# Substitutions in a nanobody against a DUF3892 protein

The target was the DUF3892 domain-containing protein from Paenibacillus xerothermodurans.

Target sequence: MGPHTVNPNKAIIRAVHYDNGAIGAVQFQNGAVADIAHAIGMAEAGMIEDVNTGRNREGQKTLRSYPDGDPSNNLSNLPRF

Starting nanobody, numbered sequentially along the chain: QVQLVESGGGLVQTGGSLRLSCAASGRPLSDFSMGWFRQAPGKEREFVSSITWNGDMTFYANSVKGRFTISRDNAKNTVYLQMNSLKAEDTAVYYCAAIDNPYFLSSDASYYDYWGQGTQVTVSS

The two are predicted to dock like this:
Amino acid sequence: MGPHTVNPNKAIIRAVHYDNGAIGAVQFQNGAVADIAHAIGMAEAGMIEDVNTGRNREGQKTLRSYPDGDPSNNLSNLPRF
Amino acid sequence: QVQLVESGGGLVQTGGSLRLSCAASGRPLSDFSMGWFRQAPGKEREFVSSITWNGDMTFYANSVKGRFTISRDNAKNTVYLQMNSLKAEDTAVYYCAAIDNPYFLSSDASYYDYWGQGTQVTVSS
């Protein structure tokens, strides 16, 4: 068994694009890219593995790593594009 | 260079179903990710659904999830929106739209490069 046991019905983020220090888009393992607003909607619908949503100081929704203790799935540790 | 034409709209009672079609010409739909948007009178255009070029990822606005299904048939150069359990609040002009990138998904209308003229859906009680 590899380092991840994944739900085959959920998307897996493999890379992150940053705009001005904040996530502006994510890329999934199938190559698809979603802008951050679309990705947050997907995360709220339970469609993305290992993430949830939160709010920043301005009250804006953000995409967050799920706190499971596995650093290999932290958004900040993913490749950038 | 791609033209999108929606069809299949009409008058339907609450609880009813319609299937919208969006036929493309000029370029193959496999070049694009696709979205459906809608606009009710006096309201801003809102996102309904999105789909990658091959259909391996789809997404829906919360207001339509479980009732609407986006699909595509690239051989017919057509994308569809199956609309079930229709409600009065679904009354709107429905637009299909294309992003000139087969794998880019967005709920933001400003990312969409090409738009159809729209088809009216009216849901009466």

All structures and effects on binding were computed predictions, not measurements.

## L105F

Replacing L105 in the nanobody's CDR3 loop with phenylalanine gave a large predicted loss. The leucine had formed backbone-to-backbone hydrogen bonds with target V33 and D35 while resting against A34 and H38. The mutant could not be placed confidently on the target, perhaps because a bulky ring did not fit where the two backbones met. L105 was kept.

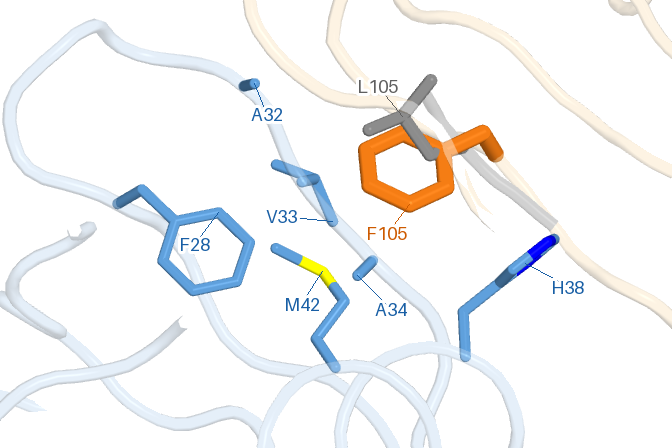
L105F, with the old side chain in gray, the new one in orange and target residues including V33, A34 and H38 in blue. The close-ups each come from a single predicted structure, whose polar contacts are dashed; the discussion ignores those that don't recur across predictions.

## D100T

Predicted binding was reduced by D100T, also in CDR3, and the substitution was dropped. D100 had no consistent contact with the target, yet the mutant lacked a reliable binding pose. The contacts did not explain this, although the aspartate may have helped to shape the loop.

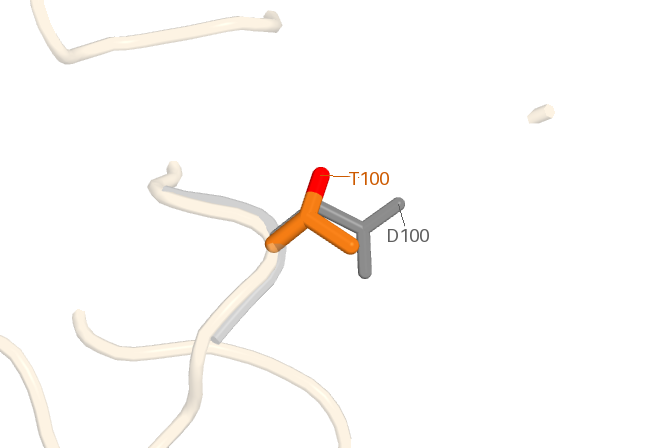
D100T laid onto the earlier design's pose, with no target residue near enough to be drawn.

## Y103W

The CDR3 substitution Y103W increased predicted affinity. Tryptophan preserved the tyrosine's contacts with target G31 and A32 and its backbone hydrogen bond to V33, and it also reached N30. Meanwhile, binder D56 lost its hydrogen bond to N30, and binder M57 no longer touched that residue. Wider coverage of the target strand by the larger ring apparently outweighed those losses. This mutant became the parent sequence, the basis for subsequent substitutions and comparisons.

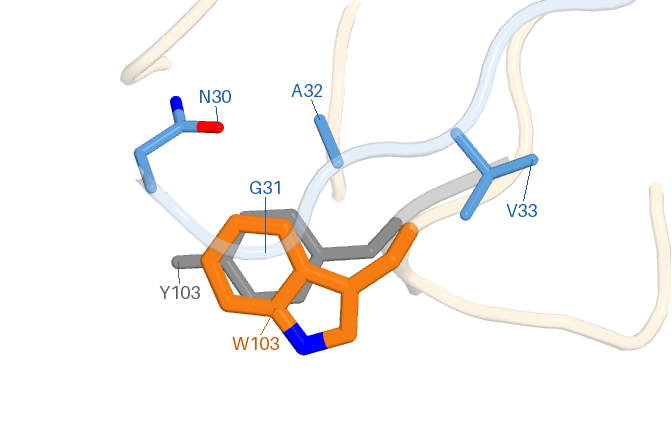
Y103W beside target N30, G31, A32 and V33.

## F59H/W103Y

Combining F59H in CDR2 with a return to tyrosine at 103 was far inferior by the score, and neither was kept. F59 had lain against target H38, G41, M42 and M47, and W103 against N30 through A32; the mutant had no dependable pose. Since tyrosine had been tolerated earlier, the likelier cause was a polar histidine facing the two target methionines, but F59H was not tested alone.

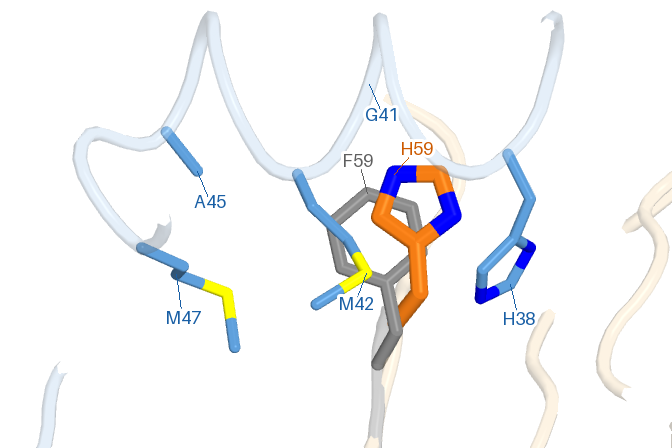
F59H with target H38, G41, M42, A45 and M47.

## S106T

Predicted affinity decreased sharply with S106T in CDR3. The serine had hydrogen-bonded to target D35, and although threonine also carries a hydroxyl, no convincing complex emerged. Its extra methyl group may have crowded the site or turned the hydroxyl away. Serine stayed.

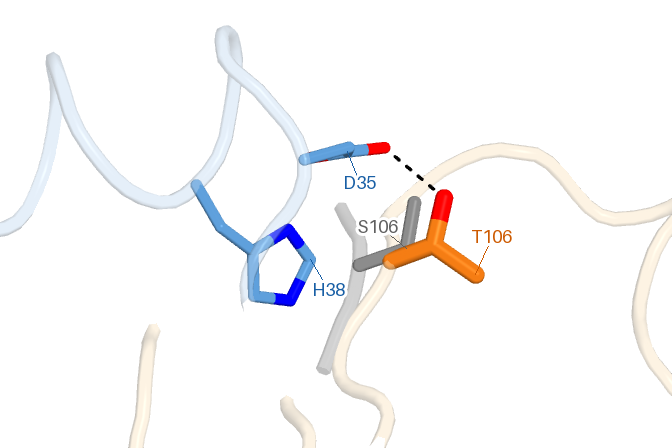
S106T next to target D35 and H38.

## N101D/D108S

Together, the CDR3 substitutions N101D and D108S produced a predicted gain. Position 101 made no lasting target contact before or after. D108, however, had held a negative charge near target D35, whereas the neutral serine only grazed it. Relief of that repulsion was a plausible reason, though the effects of the two substitutions were not separated. Both entered the parent sequence.

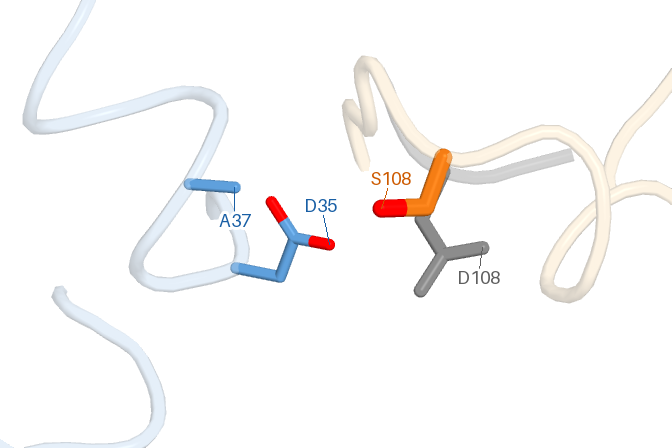
D108S near target D35 and A37.

## L105Y

Tyrosine at binder position 105 greatly reduced predicted binding and was rejected. Where leucine had paired with the backbone of target V33 and D35 and contacted A34 and H38, the mutant found no well-defined position. The resemblance to L105F suggested that this site had too little room for an aromatic ring, with or without a hydroxyl.

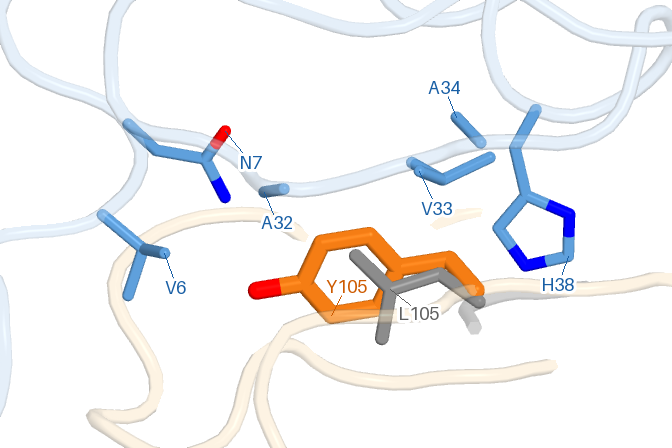
L105Y among target residues including A32, V33, A34 and H38.

## F104G/L105V

A large predicted loss followed the CDR3 pair F104G/L105V. Binder F104 had covered target V33 and D35, the residues to which L105 was hydrogen-bonded, and the mutant's placement was uncertain. Glycine removed the ring and probably loosened the loop, while the shorter, branched valine may have fitted poorly against target A34 and H38. Either could have been responsible, and both were discarded.

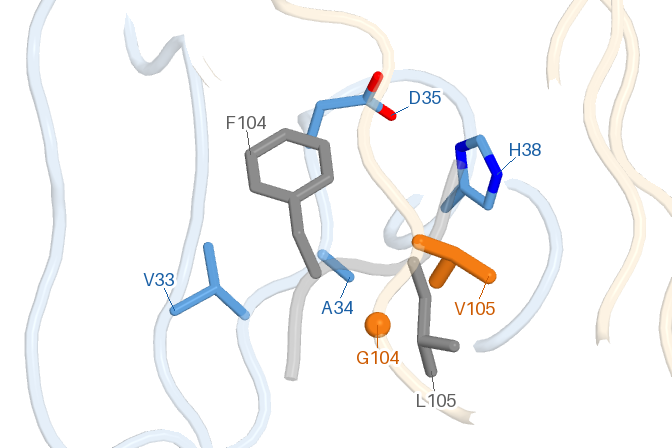
F104G/L105V with target V33, A34, D35 and H38.

## M57F

The CDR2 mutant M57F was inferior to the parent sequence by the score. Phenylalanine retained the methionine's contacts with target F28, A32 and M42 and added A11 and N30, but binder W103 lost its own contact with N30. The rigid ring may have fitted less comfortably than flexible methionine, despite touching more of the target. M57 was retained.

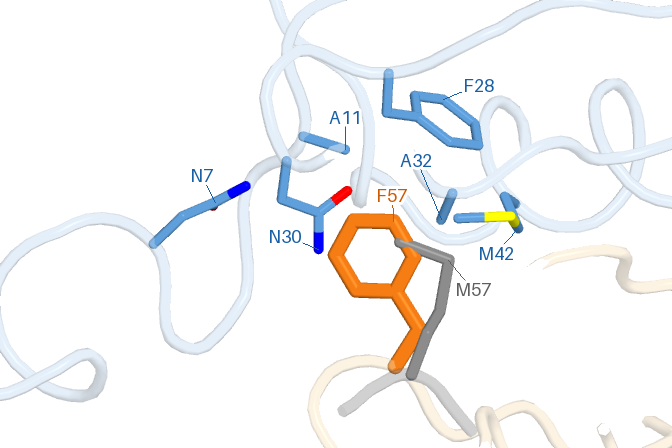
M57F among target residues including A11, F28, N30, A32 and M42.

## S106T in the updated parent sequence

Tried again with N101D/D108S present, S106T once more caused a large predicted loss and was set aside. The serine's hydrogen bond to target D35 gave way to a complex that could not be modelled with confidence. Removing the nearby charge at binder position 108 had evidently not made threonine acceptable.

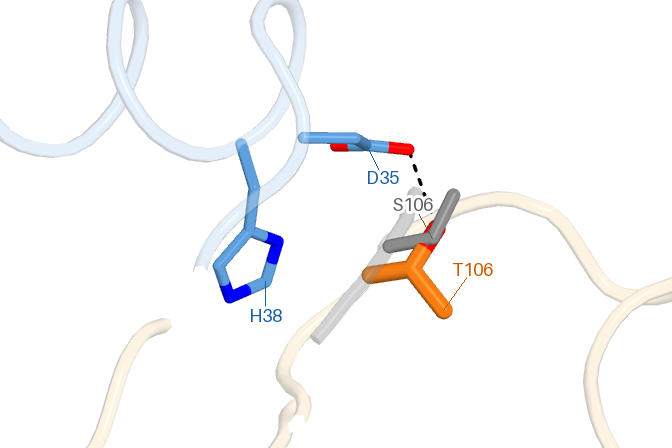
S106T with target D35 and H38.

## W103Q

Predicted binding was essentially unchanged by W103Q. Glutamine maintained the contacts with target G31 and A32 and the backbone hydrogen bond to V33, but gave up N30. Binder D56 regained its hydrogen bond to N30, while binder M57 lost contact with target M42. These changes may have balanced out, and they suggested that position 103 did not require an aromatic ring. The parent sequence kept W103.

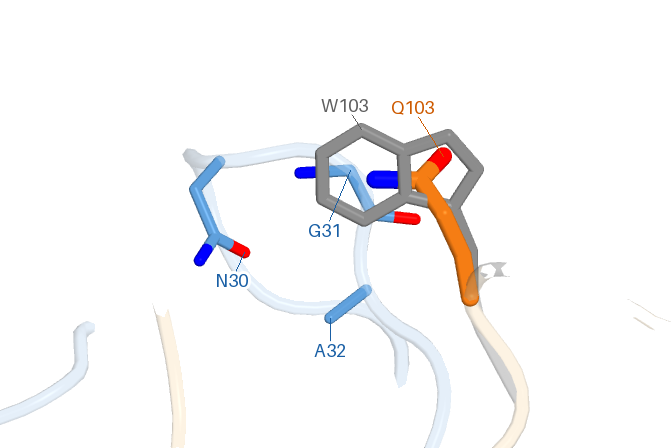
W103Q beside target N30, G31 and A32.

## F104R/S107R

Introducing two arginines into CDR3 with F104R/S107R decreased predicted affinity steeply. F104 had rested on target V33 and D35, and S107 against H38, but the mutant had no trustworthy pose. Positive charge might seem suited to the neighborhood of D35, yet these long side chains may have disrupted a close fit. Their separate effects were unknown, and neither was carried forward.

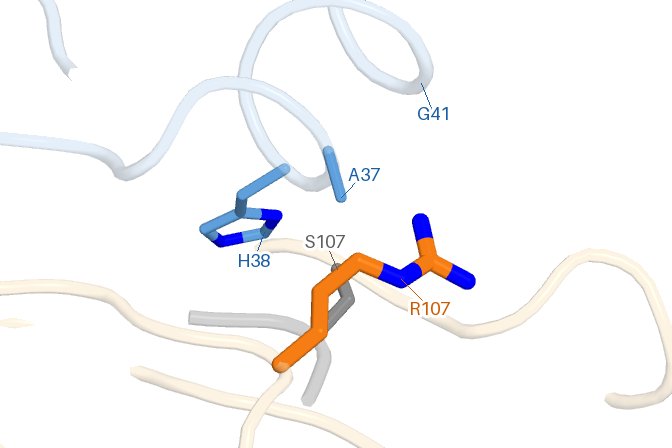
S107R near target A37, H38 and G41.

## S107E

On its own, S107E was far inferior by the score, so serine remained. S107 had sat against H38 on the target helix, and with glutamate the nanobody no longer settled into a clear position. Excess size could account for both this mutant and the one carrying arginine here. Glutamate may also have brought unfavorable negative charge back toward target D35.

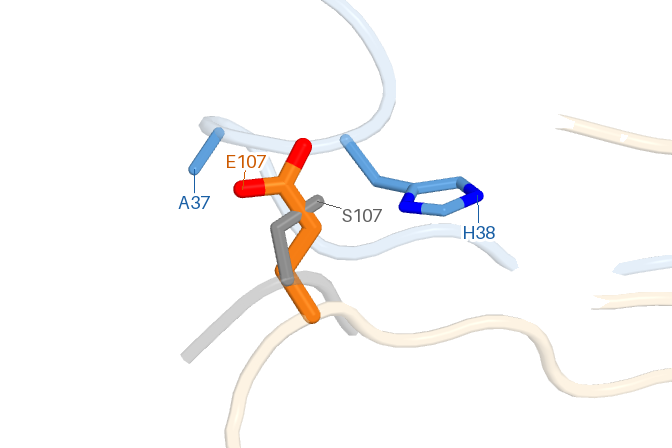
S107E beside target A37 and H38.

## S106K

With S106K, predicted binding was greatly reduced. Lysine could in principle have replaced the serine's hydrogen bond to target D35 with a salt bridge, but no credible complex was obtained. As with threonine, the site seemed unable to accommodate a larger residue, and the parent sequence stood.

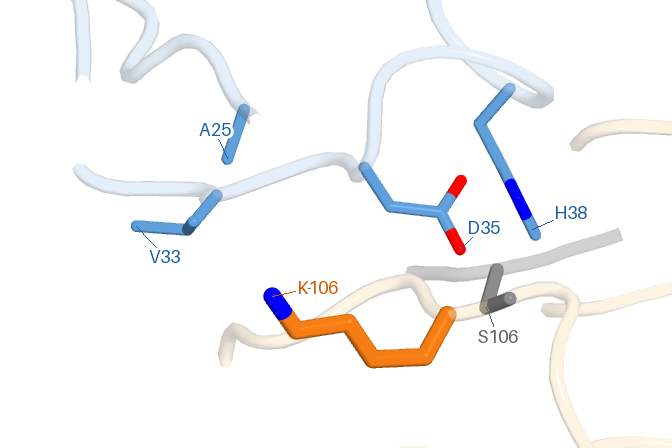
S106K with target A25, V33, D35 and H38.

## S106A

Trimming the same serine to alanine brought a large predicted loss and was not adopted. This mutant did retain a pose, in which A106 only brushed target D35 and H38, and binder M57 gained a contact with target N30. The hydrogen bond to D35 was gone. Crowding could hardly explain this result, so the three replacements together implied that position 106 needed both a hydroxyl and a small size.

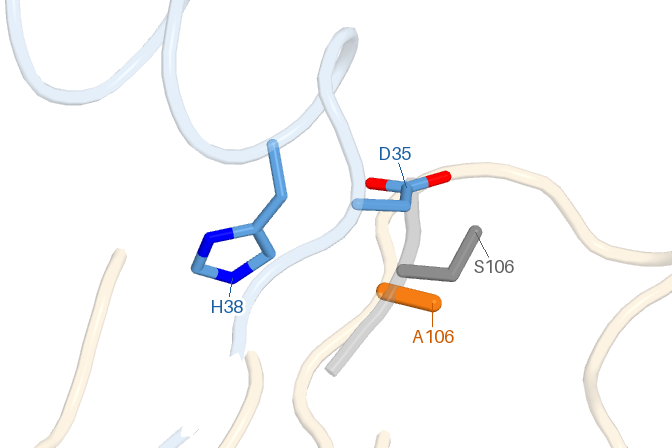
S106A next to target D35 and H38.

## Y111K

Predicted binding was improved by Y111K in CDR3. The tyrosine had simply leaned against target D35, whereas lysine formed a salt bridge with it. Unlike position 106, this position apparently had room to present a positive charge, and using it spared the serine's hydrogen bond. K111 joined the parent sequence.

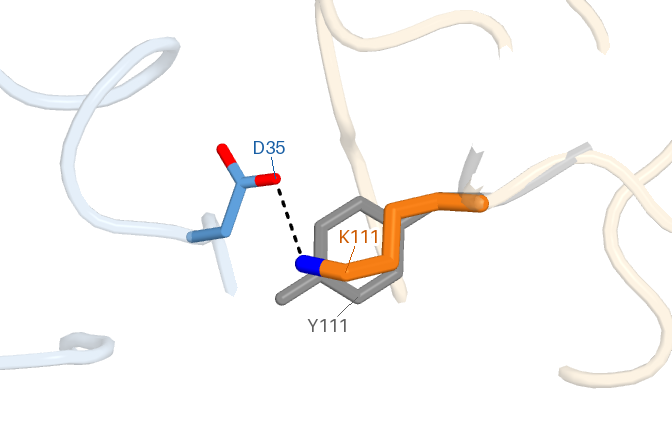
Y111K with target D35.

## T52L

The CDR2 mutant T52L was superior by the score and was kept. Threonine had scarcely reached target A32, while the longer, nonpolar leucine settled against it. Binder M57 lost its contacts with target A32 and M42 in the process. Leucine probably provided better hydrophobic cover for the small alanine, enough to offset what the methionine gave up.

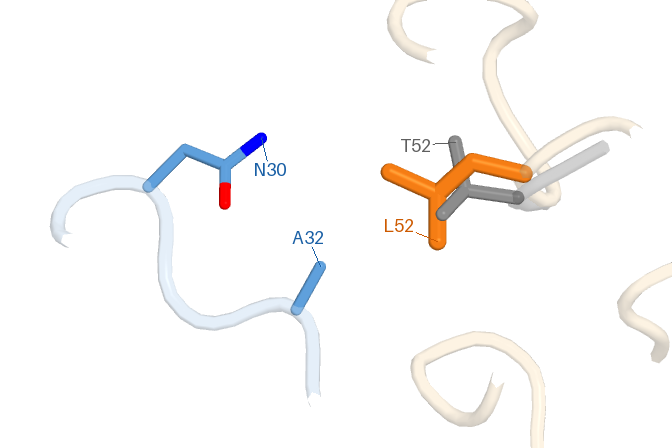
T52L near target N30 and A32.

## The final design

The best design overall carried T52L/N101D/Y103W/D108S/Y111K. It showed a large predicted gain over the starting nanobody, and its interface was modelled with confidence.

Final sequence: QVQLVESGGGLVQTGGSLRLSCAASGRPLSDFSMGWFRQAPGKEREFVSSILWNGDMTFYANSVKGRFTISRDNAKNTVYLQMNSLKAEDTAVYYCAAIDDPWFLSSSASKYDYWGQGTQVTVSS

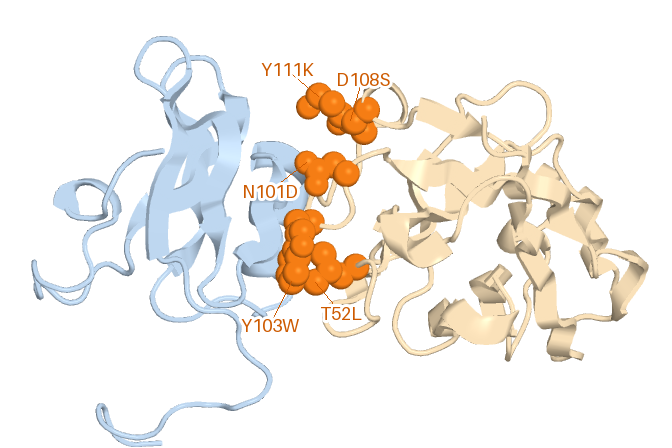
The whole final complex, with the target in pale blue, the binder in pale orange and the side chains that differ from the start as orange spheres.

## What this target wanted from a binder

The predictions favored a CDR3 lying along the target strand from G31 to D35, held by backbone hydrogen bonds from binder positions 103 and 105. Leucine was preferred at 105, where aromatic rings were very costly. At 103, tryptophan surpassed tyrosine and glutamine did about as well as tryptophan. Binder F104 covered target V33 and D35, although its replacements were tested only in pairs.

Around target D35, the favored arrangement was a hydrogen-bonding serine at binder position 106, a lysine at 111 and probably no negative charge at 108. At the target helix, binder S50 hydrogen-bonded to H38, a small S107 lay against the same residue, and the nonpolar ring of F59 spanned H38, G41, M42 and nearby M47. Elsewhere in CDR2, the predictions preferred leucine at 52 against target A32, and methionine over phenylalanine at 57 against target F28.

The predictions argued against threonine, lysine or alanine at binder position 106, long charged side chains at 107 and, less certainly, histidine at 59. They also favored keeping binder D100 over threonine, even though it had no steady contact with the target.